How does an antibody grip a surface where carboxylates, which are costly to strip of water, sit beside leucines, valines and alanines, which favor burial? That is the problem posed by this largely helical site on 2-hydroxymuconate tautomerase from Pseudomonadota. Every structure and binding verdict here comes from computation, not experiment.

The target sequence: MPFARLTMSLDLPVDQRRDLCNELTDLIASALGKRRELTSVLMEVMDVHHWTVGGTDQPTAAHLEVCVTAGTNTEEQKAVFMVGAMALLRSALPDLNPATYIVVKEHPGTDWGYDGRSQADRARRRG

The starting antibody Fv: VH: QVQLVQSGAEVKKPGSSVKVSCKASGGSFSRSSVHWVRQAPGQGLEWIGRIDPFEDTTNYNQKFKGRATITADKSTSTAYMELSSLRSEDTAVYYCARGRLRYSYRFKYWGQGTLVTVSS VL: QIQLTQSPSSLSASVGDRVTITCSASSSSDFFYWYQQKPGKAPKAWIYYAFILASGVPSRFSGSGSGTDYTLTISSLQPEDFATYYCQQAENTLATFGGGTKVEIK

Modelled complex:
């Protein structure tokens, strides 16, 4: 059900990309309580030499956004996810600046969905 | 599946050195750090150090700095830990351990352990 | 270098008891990991990123905590949970293990 977009300034070998994707999927399931089999992860490598923090170029940088249905996660779950996501990114990428952002984007259940149906419609049918 | 296979048990005299090997199979050796951990009989786990075999960078527990040397050989997918100036308190099982990601400190994969006995 | 204080060093409990093991770091920074080790065997990764159960770990286990103080809880102790549990933390390219907690079944 969630959609995650991970942007990185450094490409990884294929096996490391797969492992990172799988570990991110596991973290989303465990921390945010989402179904693993419906978790979509898009990993992007930006071919740019200009990613800055405080105006200073970063040799390695990353950004993570995760879309979820509003009202389905507590503040504690999101905080735990942010800590875990930062640790996961540091396991894959060297020298990440502490000002690396993990964003939980909450959408009203009417405003997003999968397989052509909104999350609000799916919630009503589940009861 | 990643498998870590270590060299066999060794008996050493005080003052000598030991070199333990750890061979990886079922995954890329050069893509994740190899860590070394020991456990004296009846005692807890003690982290010795690590190597990133891709860049050959190493980090050591301060307790072992100057005595421990961790190396890697990409051509054989093997990491090594050498401990010099052995004392009886160095008697322990020595493990290699790895995570899935290059810089991971989550030790998901462990070798079978190598008993090193130091006796006079 | 981080120092980890793990307590208790050992405990004895009955099947069905709730068991709590604590681990305190000298400074806050990185994630806690938990390992289970049975006699004569290598440690097994048990809980990672403080709260995530490794594959195959029973749901009676949980991890919690933040900052410098972390716990491993067994909600209803089973005979197969007899083992030694170790916490571990990493910071600044170094790793440290706690002293371990031996859990014995009465």
């Amino acid at each position: 059900m969630p959609f995650a977009r991970l942007t990185m300034s450094l490409d990884l070998p294929v096996d490391q990309r797969r492992d990172l994707c799988n570990e991110l999927t596991d973290l989303i399931a465990s921390a945010l309580g989402k179904r693993r089999e419906l978790t979509s992860v898009l990993m992007e490598v930006m071919d740019v030499h200009h990613w800055t923090v405080g105006g200073t170029d970063q040799p390695t940088a990353a950004h993570l956004e995760v879309c979820v249905t509003a009202g389905t996660n507590t503040e504690e779950q999101k905080a735990v996810f942010m800590v875990g996501a930062m640790a996961l990114l540091r396991s894959a990428l060297p020298d990440l600046n502490p000002a690396t952002y993990i964003v939980v984007k909450e959408h009203p259940g009417t405003d997003w969905g999968y397989d052509g149906r909104s999350q609000a419609d799916r919630a009503r049918r589940r009861g | 599946q990643v498998q870590l296979v270590q060299s066999g048990a060794e008996v050493k005299k005080p003052g000598s050195s030991v070199k333990v090997s750890c061979k990886a199979s079922g995954g890329s050796f050069s893509r994740s750090s190899v860590h070394w951990v020991r456990q004296a009989p009846g005692q807890g786990l003690e982290w010795i150090g690590r190597i990133d075999p891709f860049e050959d960078t190493t980090n050591y527990n301060q307790k072992f700095k100057g005595r421990a040397t961790i190396t890697a050989d990409k051509s054989t997918s093997t990491a090594y830990m050498e401990l010099s100036s052995l004392r009886s308190e160095d008697t322990a099982v020595y493990y290699c351990a790895r995570g899935r990601l290059r810089y991971s400190y989550r030790f998901k994969y462990w070798g079978q352990g190598t008993l090193v006995t130091v006796s006079s | 270098q981080i120092q980890l204080t793990q307590s208790p060093s050992s405990l004895s409990a009955s099947v069905g008891d709730r068991v709590t093991i604590t681990c305190s770091a000298s400074s806050s920074s990185d994630f806690f990991y938990w390992y289970q080790q049975k006699p004569g065997k290598a440690p097994k990764a048990w809980i990672y990123y403080a709260f995530i159960l490794a594959s195959g770990v029973p749901s009676r286990f949980s991890g919690s905590g933040s900052g410098t103080d972390y716990t491993l809880t067994i909600s209803s102790l089973q005979p197969e949970d007899f083992a030694t549990y170790y916490c571990q933390q990493a910071e600044n390219t170094l790793a440290t293990f706690g002293g371990g907690t031996k859990v014995e079944i009465k």

Numbering runs sequentially along each chain. Antibody residues are marked VH or VL, and unmarked residues belong to the target. Each mutant is built from, and compared with, the best design so far, called the reference.

## VH 28 and 101

In CDR-H1, VH S28 grazes D15, while in CDR-H3, VH L101 nestles among D19, L20, E23, S91 and A92. Is VH S28R/L101T a poorer binder than the starting reference?

Yes, it is predicted to be far poorer, and no reliable pose emerges. Short, polar threonine probably cannot fill the leucine's place between the helices, though the new arginine may share the blame.

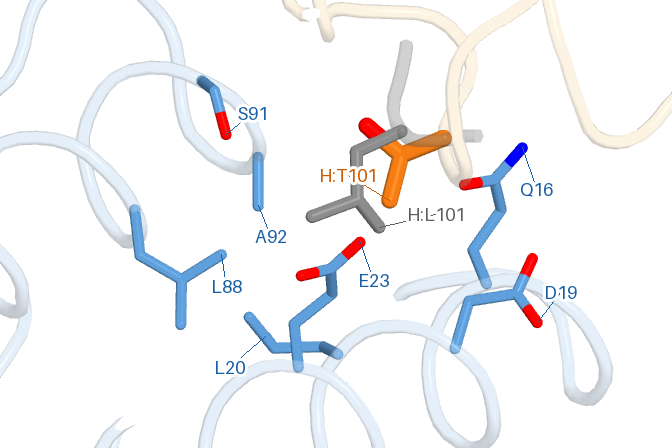
VH L101T is shown with target L20, E23, S91 and A92, with the old side chain gray, the new one orange and the target blue. Throughout, dashed lines are the polar contacts of just the one model drawn; the description keeps to bonds found in a majority of the models.

## VH 28 and 103

VH Y103 in CDR-H3 covers S91, A92, L93 and P94, and its backbone hydrogen-bonds to that of S91. Would VH S28I/Y103I, which also replaces the serine near D15, outcompete the reference?

No, it is expected to lose badly. VH I28 rests on D15, and VH I103 keeps the backbone bond but gives up A92 and L93. VH L101 also loses A92, and nearby salt bridges rearrange. Isoleucine seems to lack the breadth of a ring, although its effect is not isolated.

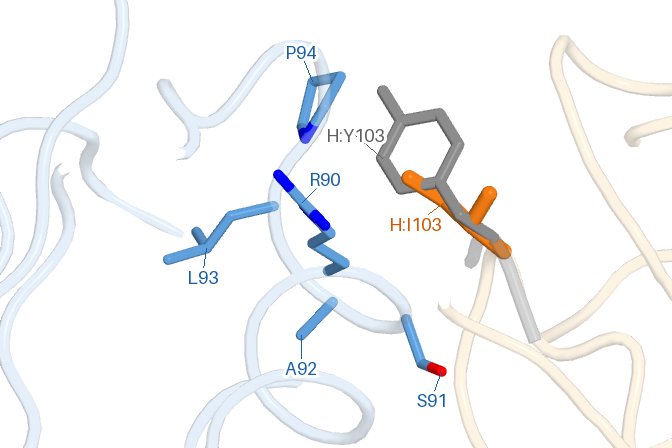
VH Y103I is shown with target R90 through P94.

## VL 49 and 52

In CDR-L2, VL Y49 lies against A87 and L88, and VL I52 against L27. Is VL Y49K/I52E predicted to be the better binder?

No, it is predicted to be far worse, with no dependable binding geometry. Placing charges against this nonpolar patch probably costs hydration for little return.

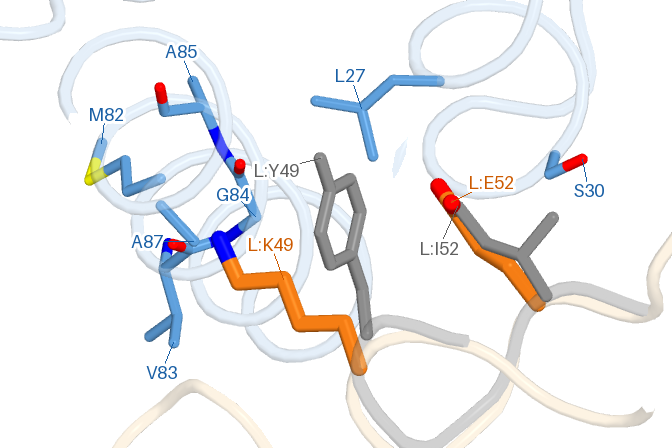
VL Y49K/I52E is overlaid on the earlier pose, near target L27, S30, G84 and A87.

## VL 31 and 51

VL F31 in CDR-L1 touches A87, and VL F51 in CDR-L2 touches V80. Could VL F31H/F51Y boost binding?

Yes, predicted binding improves, and this mutant becomes the reference. VL H31 still meets A87, while VL Y51 reaches V83 as well as V80. More polar rings may suit a partly exposed patch, but neither replacement can be credited alone.

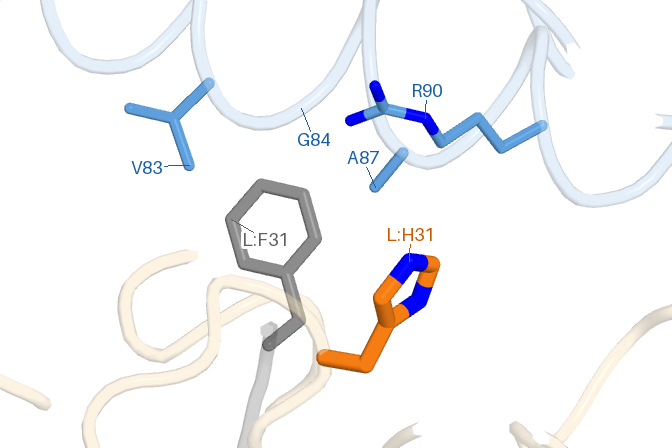
VL F31H is shown with target V83, G84, A87 and R90.

## VH 28 and 100

VH S28 skims D15. VH R100 in CDR-H3 now lies along D19, salt-bridges E23 and makes a backbone hydrogen bond with Q16. Does VH S28H/R100Y show enhanced affinity?

No, computed affinity is diminished. VH H28 stays marginal, VH Y100 retains only packing against E23, and VH L101 loses A92. Removing a positive charge beside the target's acids is a plausible cause.

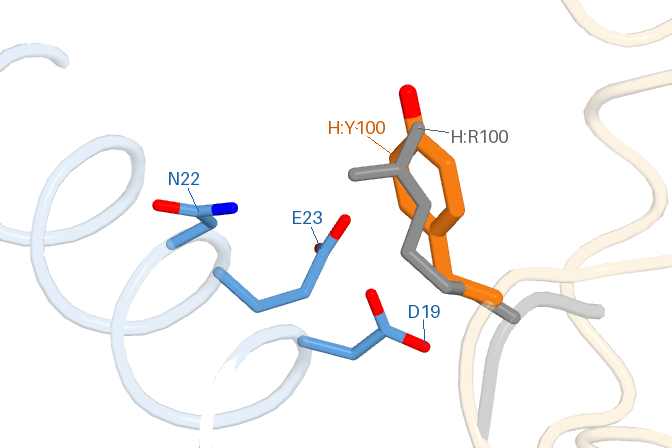
VH R100Y is shown with target D19, N22 and E23.

## VH 29 and 102

VH F29 in CDR-H1 brushes D15, and VH R102 in CDR-H3 has a backbone hydrogen bond with Q16. If we swap in VH F29P/R102G, does the antibody hold on any differently?

Yes, its modelled hold weakens. Those contacts survive, though VH Y103 slips off L93. Rigid proline or flexible glycine may disturb the loops' shape.

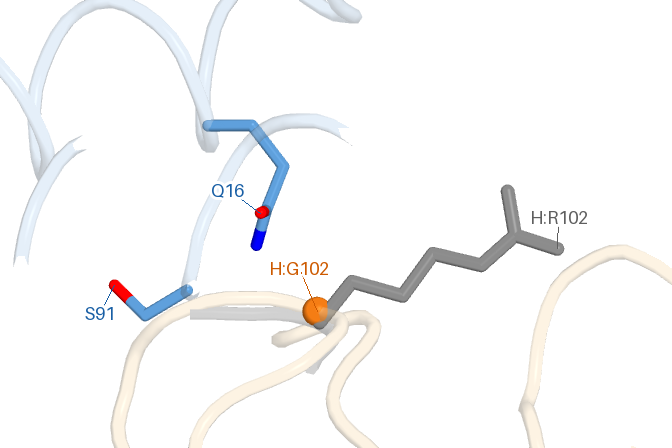
VH R102G is shown with target Q16 and S91.

## VH 103 and VL 54

VH Y103 spans S91 through P94, whereas VL A54 in CDR-L2 has no lasting contact. Is VH Y103F/VL A54S a poorer binder?

No, it is predicted to be equivalent, and the reference stays. VH F103 keeps the tyrosine's contacts, and VL S54 remains unengaged. The ring appears to matter more than its hydroxyl.

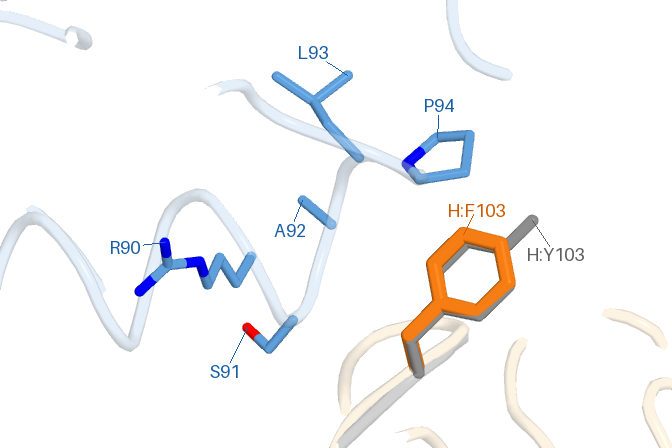
VH Y103F is shown with target R90 through P94.

## VH 100 and VL 51

VH R100 engages Q16, D19 and E23, and VL Y51 covers V80 and V83. Would VH R100W/VL Y51T outcompete the reference?

No, it is expected to lose by a wide margin, and it finds no convincing pose. Losing the charge near the acids, the ring over the valines, or both could be responsible.

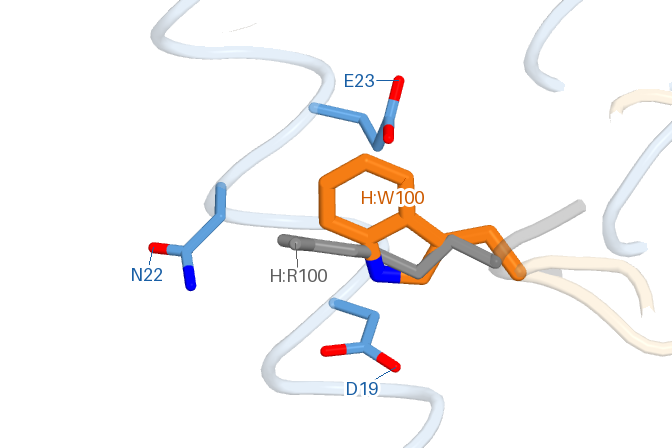
VH R100W is shown with target D19, N22 and E23.

## VH 31 and 55

VH R31 in CDR-H1 salt-bridges D15 and leans on P13 and Q16, while VH E55 in CDR-H2 makes no regular contact. Is VH R31S/E55D predicted to be the better binder?

Yes, it is predicted better and becomes the reference. VH S31 only grazes Q16 and D19, VH D55 stays clear, and VH R100 and VH R102 lose their backbone bonds with Q16. However, VH L101 gains contact with E23 and L88, and VH K108 forms a salt bridge to E23. Shedding bulk may let CDR-H3 seat differently.

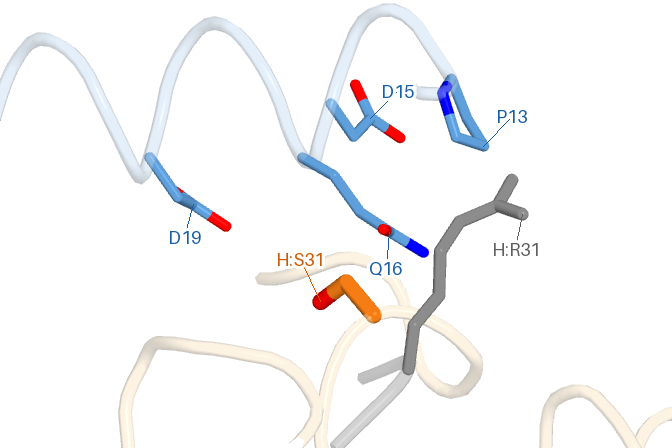
VH R31S is shown with target P13, D15, Q16 and D19.

## VH 100 and 108

VH R100 now salt-bridges D19 and touches E23, which pairs with VH K108, also in CDR-H3. Could VH R100W/K108H boost binding?

No, predicted binding falls sharply. VH W100 merely rests on D19, VH H108 disengages, VH L101 loses E23 and L88, and VH F54 leaves P13. The lost charge pairing probably helps to position the surrounding packing.

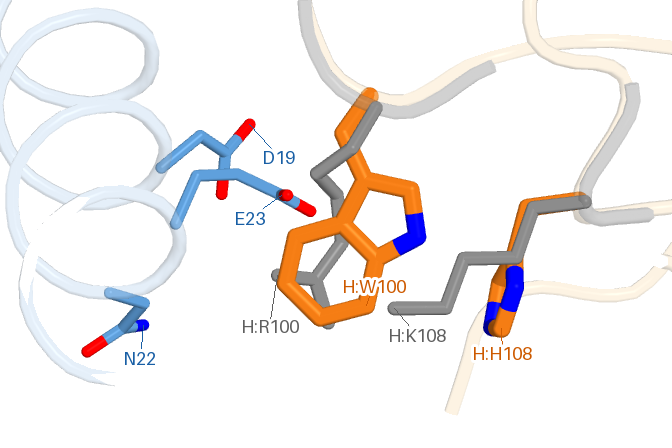
VH R100W/K108H is shown with target D19, N22 and E23.

## VH 102 and VL 95

VH R102 now rests against Q16, and VL A95 in CDR-L3 has no steady partner on the target. Does VH R102K/VL A95S show enhanced affinity?

No, modelled affinity is diminished. VH K102 and VH S31 gain backbone hydrogen bonds with Q16, and VL S95 stays uninvolved. Meanwhile VH F54 loses P13, VH R100 loses E23 and VH L101 loses L88. The lost packing may outweigh the new bonds.

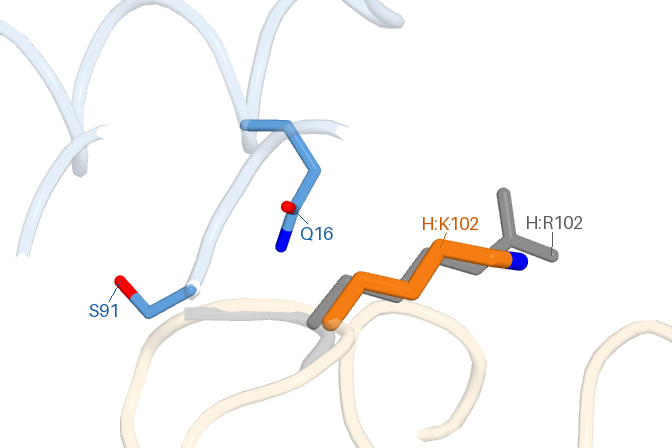
VH R102K is shown with target Q16 and S91.

## VH 102 and 104

VH R102 meets Q16, and its loop neighbor VH S104 skims S91. If we swap in VH R102Q/S104T, does the grip change?

Yes, the predicted grip is far weaker, with no trustworthy pose. Such modest contacts do not explain the drop, though lost charge or a newly branched side chain might unsettle CDR-H3.

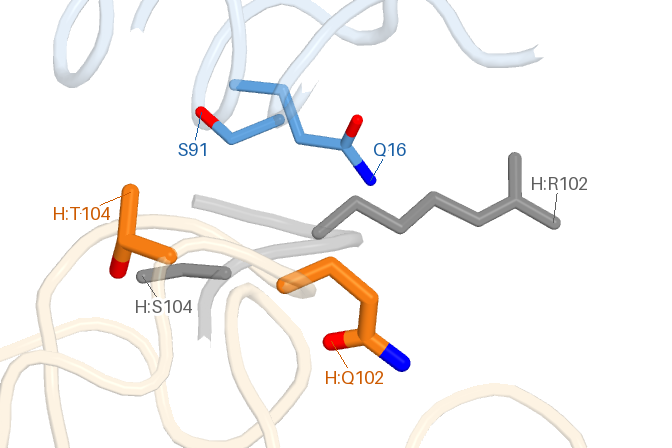
VH R102Q/S104T is shown with target Q16 and S91.

## VH 102 and VL 54

With VH R102 against Q16 and VL A54 off the target, is VH R102K/VL A54T a poorer binder?

No, it is computed to be equivalent and is not kept. VH K102 brushes Q16 and S91, and VL T54 stays clear. VL Y49 gains a hydrogen bond to S91 and VL L53 a backbone one to S30, perhaps offsetting the loss of P13 by VH F54. How a VH R102K mutant fares thus seems to depend on the accompanying replacement.

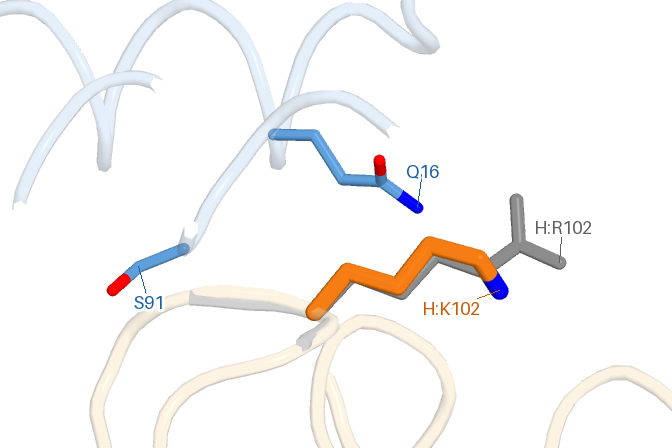
This mutant's VH R102K is shown with target Q16 and S91.

## VH 30 and VL 50

VH S30 in CDR-H1 just reaches Q16, and VL A50 in CDR-L2 makes no sustained contact. Would VH S30T/VL A50I outcompete the reference?

Yes, it is expected to, and both replacements are carried forward. Neither position changes its own contacts, but VL Y49 gains a hydrogen bond to S91. Indirect support of the loops is possible, though that bond also appears in the previous mutant without a net gain.

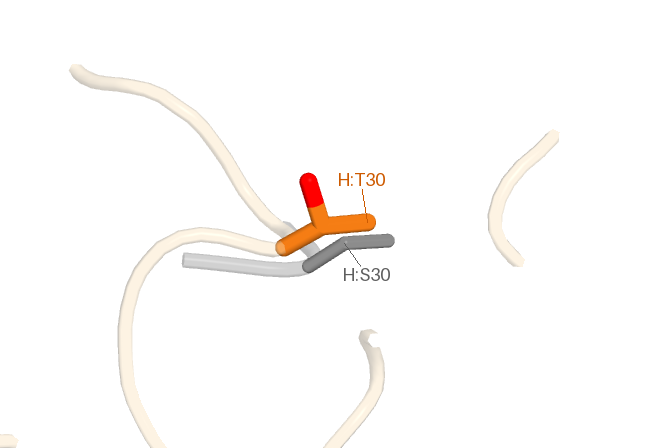
VH S30T is shown, with no target residue near enough to draw.

## VH 31 and VL 51

VH S31 now hydrogen-bonds to D19, and VL Y51 covers V80 and V83. Is VH S31R/VL Y51F, which restores the starting residues, predicted to be the better binder?

No, it is predicted comparable, so the reference stands. VH R31 salt-bridges D19 and VL F51 keeps the valines, while VH S28 loses its packing against D15 and VL I52 loses V80. This cautions against crediting the earlier gains to the serine or tyrosine alone.

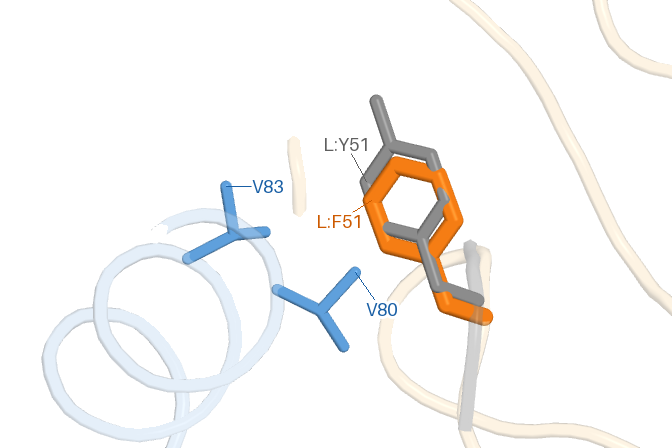
VL Y51F is shown with target V80 and V83.

## VH 57 and VL 93

Neither VH T57 in CDR-H2 nor VL T93 in CDR-L3 consistently touches the target. Could VH T57E/VL T93G boost binding?

No, predicted binding stays level, and the reference is unchanged. The new residues also stay off the target, which probably explains the tolerance.

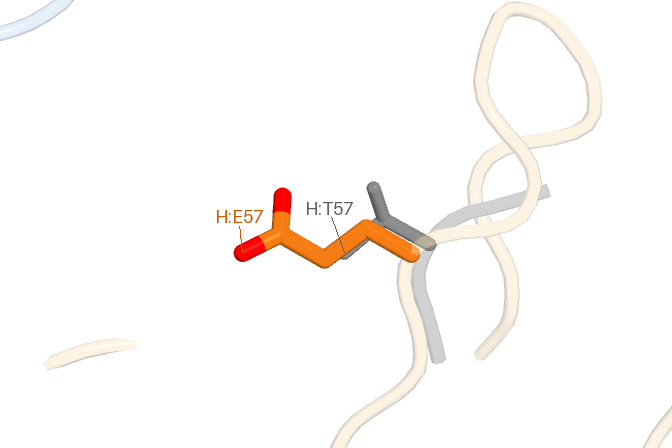
VH T57E is shown, with no target residue near enough to draw.

## What does this target want?

The best design carries VH S30T/R31S/E55D and VL F31H/A50I/F51Y. It has a confidently modelled interface and is predicted to bind far better than the start.

Its sequence: VH: QVQLVQSGAEVKKPGSSVKVSCKASGGSFTSSSVHWVRQAPGQGLEWIGRIDPFDDTTNYNQKFKGRATITADKSTSTAYMELSSLRSEDTAVYYCARGRLRYSYRFKYWGQGTLVTVSS VL: QIQLTQSPSSLSASVGDRVTITCSASSSSDHFYWYQQKPGKAPKAWIYYIYILASGVPSRFSGSGSGTDYTLTISSLQPEDFATYYCQQAENTLATFGGGTKVEIK

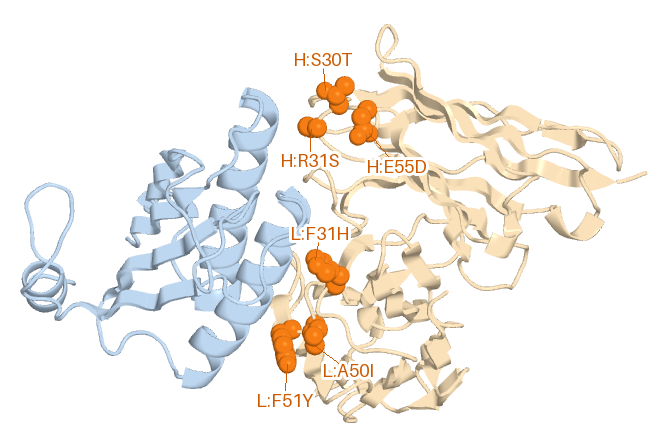
The whole final complex is shown with the target pale blue, the antibody pale orange and the side chains that differ from the start as orange spheres.

The predictions favor a CDR-H3 that serves both chemistries of the site. Leucine at VH 101 reaches between L20 and L88, and tyrosine or phenylalanine at VH 103 covers S91 through P94 while bonding to the S91 backbone. Positive side chains face the acids, with VH R100 along D19 and E23, and VH K108 and the untested VH R106 paired with E23.

Over L27 and the helix from V80 to L88, the predictions favor rings at VL 31, 49 and 51 and a nonpolar side chain at VL 52. VH 31 can meet D19 with either serine or arginine.

Because replacements come in pairs, these preferences are inferences. They argue against shrinking VH L101, removing the ring at VH 103, stripping positive charge from CDR-H3 or placing charges on the nonpolar patch. The predicted gains all come from leaving CDR-H3 intact and adjusting the loops around it.